The target is a bacterial YdhG-like domain-containing protein. Its binding site is built mainly from β-strands and neighboring loops, with a small helical contribution, and mixes aromatic surface with polar and charged side chains.

Target sequence: MEERKQIFYQIKSLMKKYEPSLVARSDFDSRYELWSEKEIEIDGRKRKEFYFAGLIIQSNYVGFYFMPIYTDASLKDIFESELLSTLKGKSCFHIKKLDKKLLTQIKKSLEIGFKLYKKRGWV

The starting design, an 83-residue minibinder: GAKKRAELLWNTMAKLQNVFADDPSFSKEAVEHFYDIFDTALYAYADGDKEVLKKAERKLRKLKKLAKDSKKVRDLVDEYLGS

Folding the sequences together gives this model.
């Protein structure tokens, strides 16, 4: 629990700099989720919000849920091996331990994902 | 609406994640299917797309069959589907 809380807050500190461009619709001790609230259109369907990324403390890891990689699988070609090794499914990273290398890779992934959202007009 | 339902599904998937993480006895097929649902549910939550939500719910019914020996999986899935 203590290590997972440390992991959670280290990653949250990276994510907070994207506020207020992205909005924290969940912001609790065990859960932090960022959304775009810009009105956008995807495949002819309009929406007033779209998920960007989230953190949830789970029983054995911190879940880092990253929508950009789900929306563009080519991001897997530019993410580094330590981060990719934690990936389950298409968009769910299971962070069991966090060193400086992995934290740097998460920081880069957030920058890339945010840039992608801006390029697409989603934020 | 579909957005509130998708949020409920996402919360349910987080609880199921703990069940799968705490019990190594699930088959490889059940675990793989669970993560497929997890991805589908995250997108339904992210987008509020009713058709993606229906897809996730169909996959949940298959998960019950693949994990038929788990009361915890059955109870959580039934709680969601019955709400």
């Amino acid at each position: 629990m203590e290590e997972r809380k440390q992991i959670f807050y280290q990653i949250k500190s990276l994510m907070k700099k994207y506020e207020p461009s992205l909005v924290a619709r969940s912001d609790f001790d065990s859960r932090y989720e960022l959304w775009s609230e810009k009105e956008i259109e995807i495949d002819g369907r309009k929406r007033k919000e779209f998920y960007f990324a989230g953190l949830i403390i789970q029983s054995n890891y911190v879940g880092f849920y990253f929508m950009p990689i789900y929306t563009d699988a080519s991001l897997k070609d530019i993410f580094e091996s330590e981060l990719l090794s934690t990936l389950k499914g298409k968009s769910c990273f299971h962070i069991k331990k966090l060193d400086k290398k992995l934290l740097t890779q998460i920081k880069k992934s957030l920058e890339i994902g945010f840039k992608l959202y801006k390029k697409r007009g989603w934020v | 609406g579909a957005k509130k339902r998708a949020e409920l599904l996402w919360n349910t998937m987080a609880k199921l994640q703990n069940v799968f993480a705490d019990d190594p006895s699930f088959s490889k097929e059940a675990v793989e299917h669970f993560y497929d649902i997890f991805d589908t549910a995250l997108y339904a939550y992210a987008d509020g797309d009713k058709e993606v939500l229906k897809k996730a719910e169909r996959k949940l019914r298959k998960l019950k069959k693949l994990a038929k020996d788990s009361k915890k999986v059955r109870d959580l899935v039934d709680e969601y589907l019955g709400s």

The structures and outcomes are all computed rather than measured, with each effect resting on how a prediction rated the interface.

The binder met the target with two helices. On the first, W10 and N11 reached target E33 and R31, while Q17, N18, A21 and D22 lay along the target loop from Q58 to Y61. On the second, F38, L42, Y43, Y45 and A46 covered a largely hydrophobic surface that included target W35, F50, Y51, Y65 and M67. Binder D39 engaged the target loop around K90, and binder D47 paired with target R45 and R47. Each design was compared with its parent, the best sequence up to that point.

## Design 1: D39Y+Y45D

D39Y+Y45D was predicted to impair binding severely. In the parent, binder D39 hydrogen-bonded to target S91 and the backbone of K90 and S91, while binder Y45 bonded to target E33 and rested against W35 and Y51. The variant could not be placed reliably. A bulky ring at the loop and an acid near E33 were both plausible faults, but their effects could not be separated.

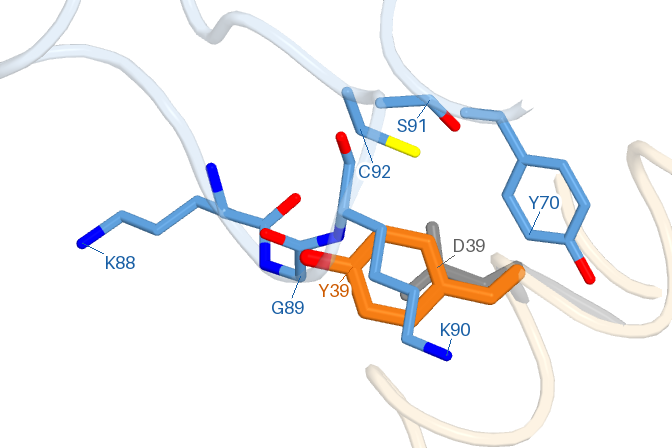
D39Y near target Y70 and K88 to C92, with the variant overlaid on the parent's pose, the old side chain gray, the new one orange and target residues blue. Each close-up shows one of several predicted models, with close polar atoms joined by dashes; a bond that most other predictions lack is treated as absent in the text.

## Design 2: N11A

N11A gave a far poorer predicted binder. The parent's asparagine hydrogen-bonded to target R31, which alanine's methyl group cannot do. No dependable binding geometry emerged, suggesting that this modest polar contact helped position the first helix.

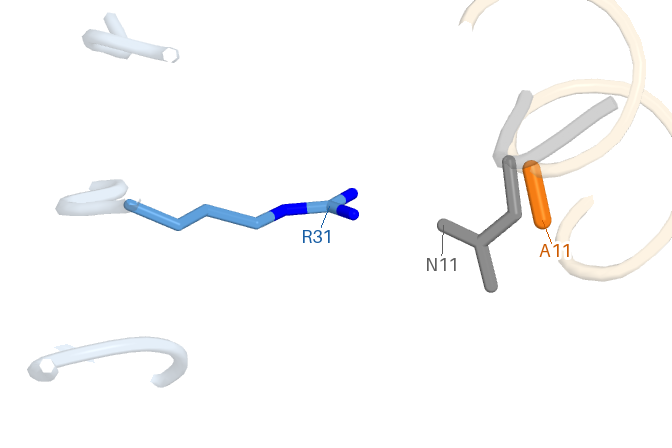
The binder's N11A replacement beside target R31.

## Design 3: D39N

With D39N, predicted affinity was much lower. Binder D39 had sat against target Y70, G89 and K90 while bonding to the loop backbone, and the variant's placement was uncertain. Asparagine keeps the size of aspartate but removes the charge and trades an acceptor oxygen for a donor group. The loop probably favored a carboxylate, a natural partner for backbone NH groups and a serine hydroxyl.

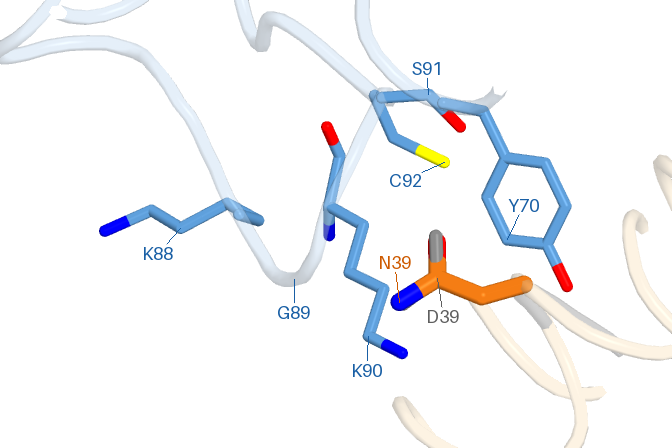
D39N with target Y70 and the stretch from K88 to C92.

## Design 4: Y45E+A46W

Y45E+A46W came out far behind in the prediction. Binder Y45 had bonded to target E33, and binder A46 had fitted against target F50, Y51 and M67. Glutamate may have repelled E33, and tryptophan may have been too large for alanine's place. Without a trustworthy model of the complex, neither could be singled out.

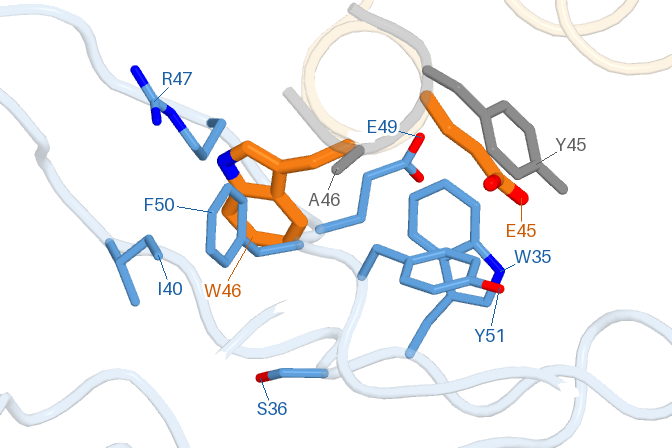
Y45E+A46W superposed on the parent's pose, near target W35, R47, F50 and Y51.

## Design 5: A46E

A46E was predicted to be damaging. The glutamate kept alanine's contacts with target F50, Y51 and M67 and added a salt bridge to target R47. However, binder D47 lost its salt bridge and backbone hydrogen bond to target R45, and binder Y43 came away from F50. The new ion pair apparently did not repay those losses and the cost of putting a charge against a hydrophobic patch.

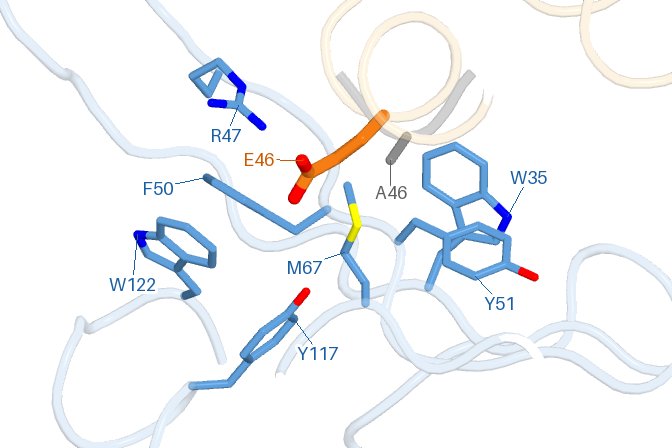
A46E among target R47, F50, Y51 and M67.

## Design 6: Y45M

Predicted affinity was lower for Y45M. Methionine still lay against target W35 and Y51, and its backbone bonded to target R47, but the bond to E33 was gone. Binder Y43, A46 and D47 also lost contacts, and binder E7 came close to the like-charged target E49. Hydrophobic bulk seemed to supply only part of what tyrosine's ring and hydroxyl offered.

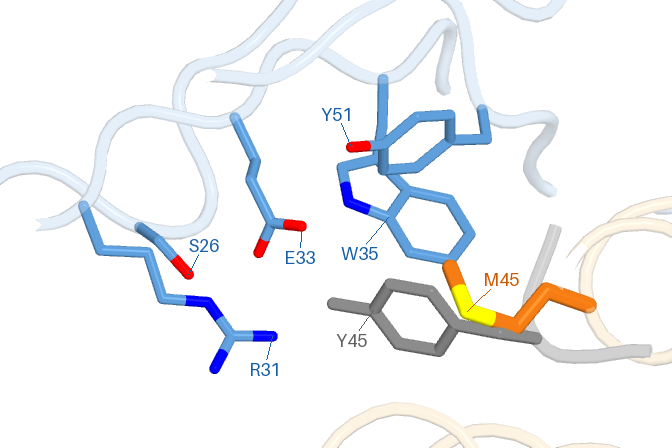
Y45M with target R31, E33, W35 and Y51.

## Design 7: D22E

D22E was predicted to improve binding and became the parent. Aspartate had hydrogen-bonded to target S59, whereas glutamate made a packing contact with it. The extra methylene may have let the side chain settle more comfortably against the loop, though so small a change in contacts does not fully explain the gain.

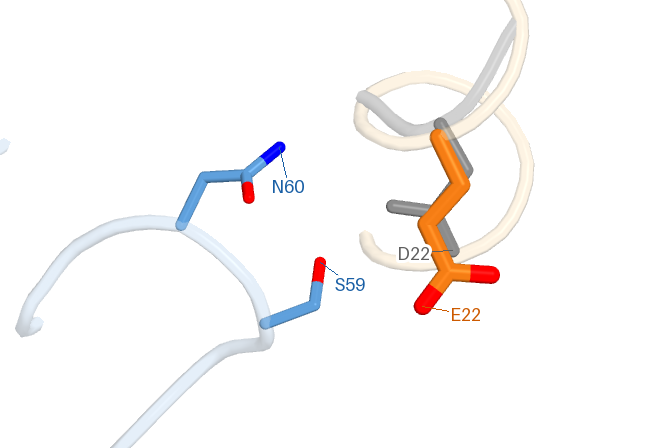
D22E next to target S59 and N60.

## Design 8: Y35S

Y35S was predicted to be tolerated, leaving binding about unchanged, and was not carried forward. Tyrosine had leaned on target K88 and H94, while serine instead hydrogen-bonded to the backbone of target G89. One interaction perhaps compensated for the other, so an aromatic ring did not appear essential here.

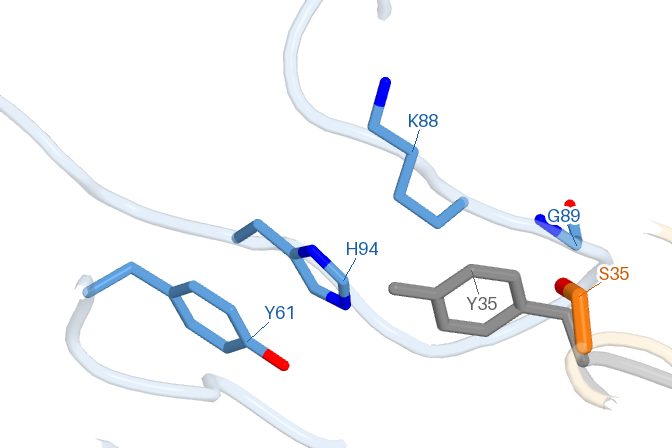
Y35S near target K88, G89 and H94.

## Design 9: Q17A+N18H

Q17A+N18H came out ahead in the prediction, and both replacements joined D22E in the parent. Binder Q17 had hydrogen-bonded to target Q58, Y61, Y65 and H94, whereas alanine merely touched Q58. Binder N18 had engaged target S59 and its backbone, while histidine bonded to Q58 and S59 and lay against Q58. Farther away, binder D47 gained contacts with target R47 and F50.

Hydrogen bonds must repay the cost of removing polar groups from water, and those of Q17 may have yielded little. This pair alone could not show which replacement helped.

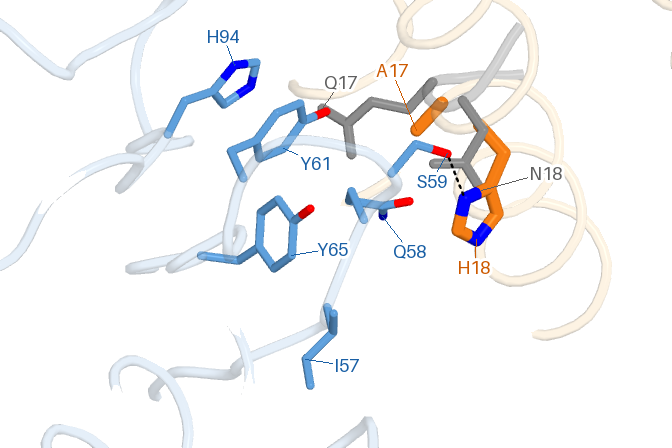
Q17A+N18H with target Q58, S59, Y61, Y65 and H94.

## Design 10: Y45H

Y45H was a much poorer predicted binder than the parent. The binder adopted a different pose, in which histidine lay against and hydrogen-bonded to target Y70 in place of tyrosine's partners E33, W35 and Y51. The shorter, more polar ring probably could not both reach E33 and cover the aromatic patch.

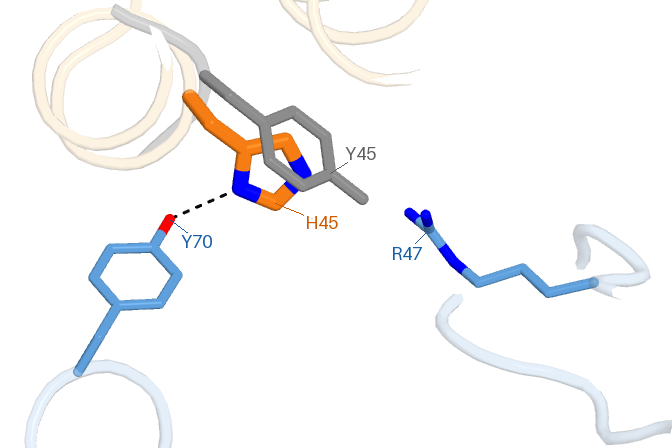
Y45H near target R47 and Y70, with the parent binder overlaid on the new pose.

## Design 11: W10F+Y45V

W10F+Y45V was predicted to be highly damaging. Binder W10 and Y45 had both hydrogen-bonded to target E33, with W10 also covering target I56 and Y65. The variant had no well-defined placement. Both new side chains are smaller and neither can donate a hydrogen bond, so lost packing and an unsatisfied E33 were likely contributors.

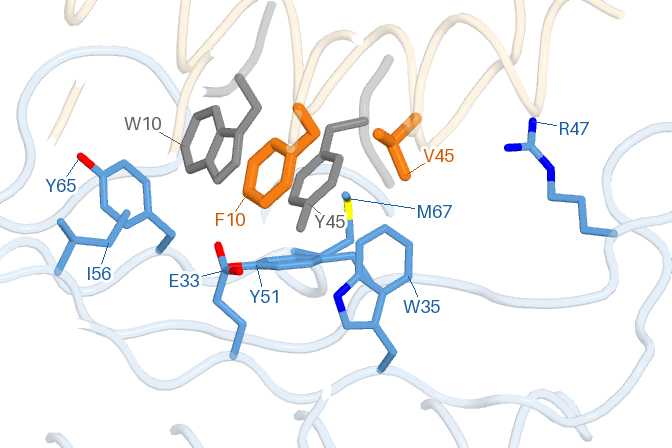
W10F+Y45V among target E33, W35, Y51, I56 and Y65.

## Design 12: W10Y

For W10Y, predicted affinity was far lower. Tryptophan had joined a bond to target E33 with packing against I56 and Y65, and with tyrosine the model found no convincing arrangement. Tyrosine is also an aromatic donor, so the site probably depended on the breadth of the indole and the position of its NH.

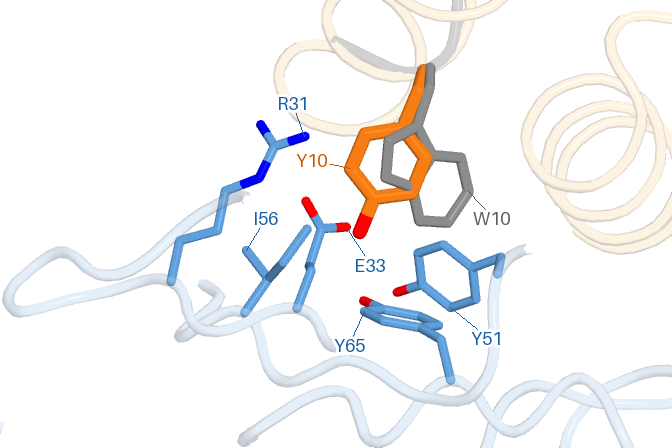
W10Y placed on the parent's pose, beside target E33, I56 and Y65.

## Design 13: F38Q

F38Q was predicted to be advantageous and was kept in the parent. Phenylalanine had contacted target Y65 and C92, while glutamine retained only C92, and binder D47 lost its backbone bond to target R47. These contacts do not account for the improvement. Possibly a flexible, polar side chain was easier to accommodate here than a rigid ring.

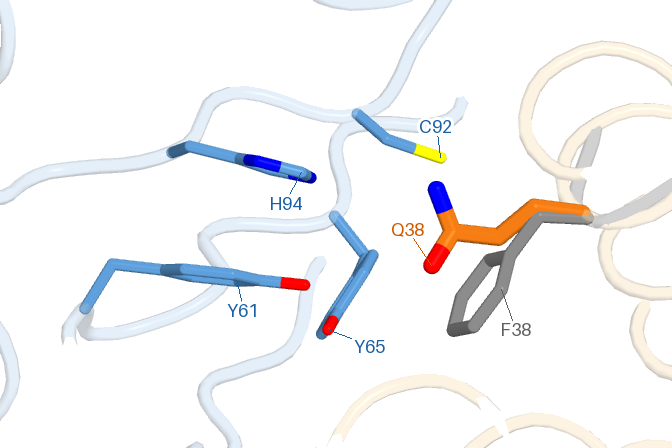
F38Q with target Y61, Y65, C92 and H94.

## Design 14: Q38L+L42N

Q38L+L42N fell far behind the parent in the prediction. Binder Q38 had rested on target C92, but leucine only grazed C92 and Y65. At binder position 42, asparagine kept the contact with target M67 and lost Y51. Binder A17 and D47 also lost packing. A polar amide on that hydrophobic surface was a reasonable suspect, although neither replacement was tested alone.

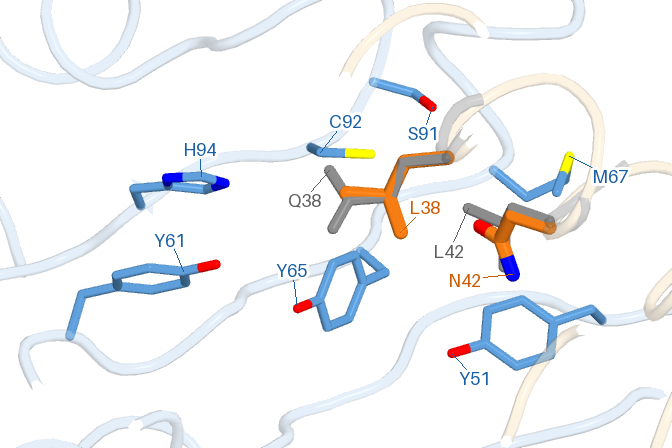
Q38L+L42N near target Y51, Y65, M67 and C92.

## Design 15: A21D+E22D

A21D+E22D was predicted to impair binding. Binder D21 preserved the backbone bond to target N60, added packing against S59 and Y61, and hydrogen-bonded to Y61. Binder D22 still bonded to S59 but lacked glutamate's packing, and binder A17 parted from target Q58. Since E22D undid an earlier predicted gain, it may have caused some of the decline, leaving the effect of A21D unresolved.

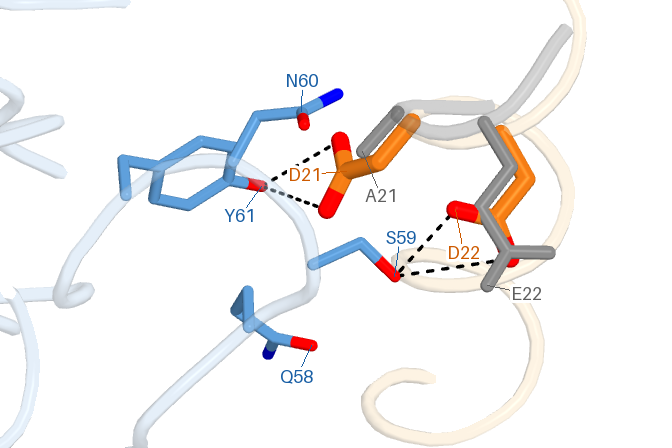
A21D+E22D along the target loop from Q58 to Y61.

## Design 16: E22H+D49N

E22H+D49N came out about level in the prediction, so the parent stayed. Histidine both touched and hydrogen-bonded to target S59, as glutamate did in this parent, and binder A21 gained packing against target N60. Binder residue 49, in a loop, only brushed target R45 in either form. Unless the replacements offset each other, reach seemed to matter more than charge at position 22.

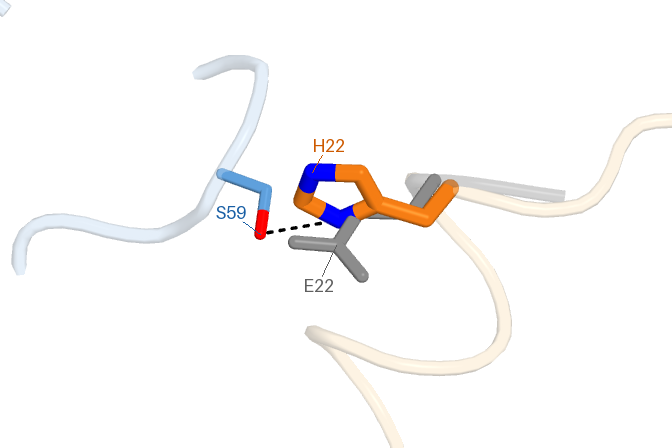
The binder's E22H replacement beside target S59.

## Design 17: L42M+A46M

Predicted affinity was sharply lower with L42M+A46M. Binder residue 42 kept target Y51 but exchanged M67 for Y65, while residue 46 kept Y51 and M67 but lost F50. Binder A17, Q38 and Y43 also lost packing against target Q58, C92 and F50, respectively. Such widespread loosening suggested that the longer side chains, though hydrophobic, together fitted the surface poorly.

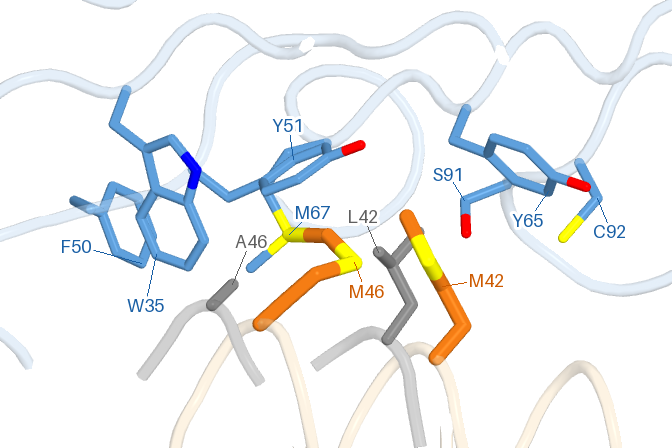
L42M+A46M among target F50, Y51, Y65 and M67.

## Design 18: H18N

H18N gave a better predicted binder and was retained. Like histidine, the restored asparagine hydrogen-bonded to target Q58, S59 and the S59 backbone, but it nestled against S59 as well as Q58. Binder Y45 gained a bond to target R31 and packing against E33, while binder A17 left Q58. The compact amide apparently suited this loop better. That hinted that Q17A had driven the gain in design 9, although F38Q had since changed the background.

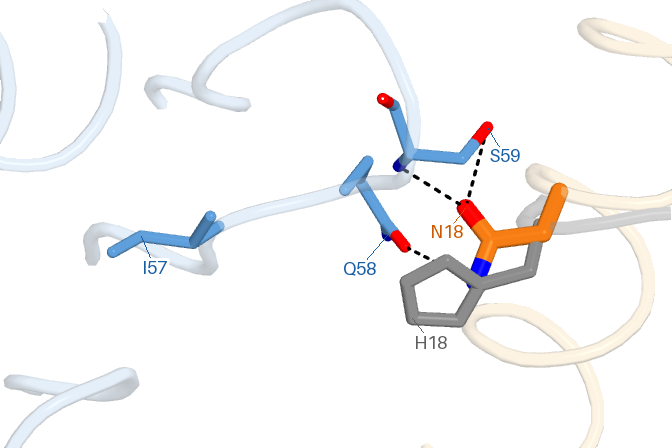
H18N next to target I57, Q58 and S59.

## What the target favors

The best design was design 18, which carried Q17A+D22E+F38Q relative to the start. Its predicted binding was far better than the starting design's, and its interface was modelled with confidence.

Its sequence: GAKKRAELLWNTMAKLANVFAEDPSFSKEAVEHFYDIQDTALYAYADGDKEVLKKAERKLRKLKKLAKDSKKVRDLVDEYLGS

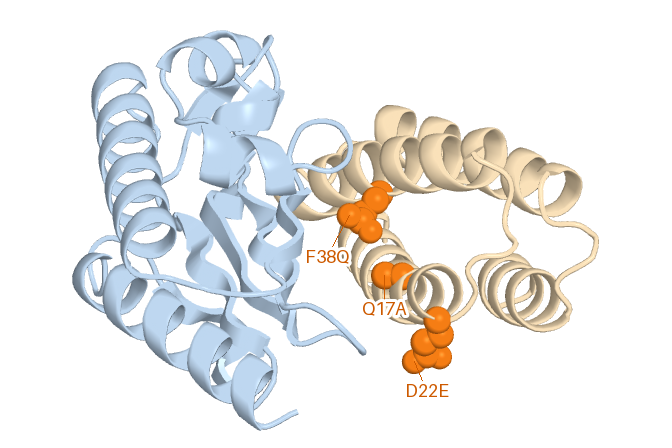
The whole final complex, with the target pale blue, the binder pale orange and the side chains of Q17A+D22E+F38Q as orange spheres.

The predictions favor a binder that offers target E33 two aromatic hydrogen-bond donors, tryptophan at position 10 and tyrosine at 45, whose rings also cover the neighboring strands. They favor asparagine at 11 for target R31, and aspartate at 39 for the loop at target K90 and S91. Against target Y51 and M67, the preferred binder pair is leucine at 42 and a small alanine at 46, with nearby acids, binder D47 and D49, facing the target's arginines.

Along the target loop from Q58 to Y61, the best predicted combination is alanine at binder position 17, asparagine at 18 and a side chain with glutamate's reach at 22. Glutamine is preferred to phenylalanine at 38, and position 35 accepts serine or tyrosine. The predictions argue against neutralizing binder D39, trimming N11, substituting even similar side chains for W10 or Y45, and bringing charge, polarity or extra length into the closely packed pair at 42 and 46.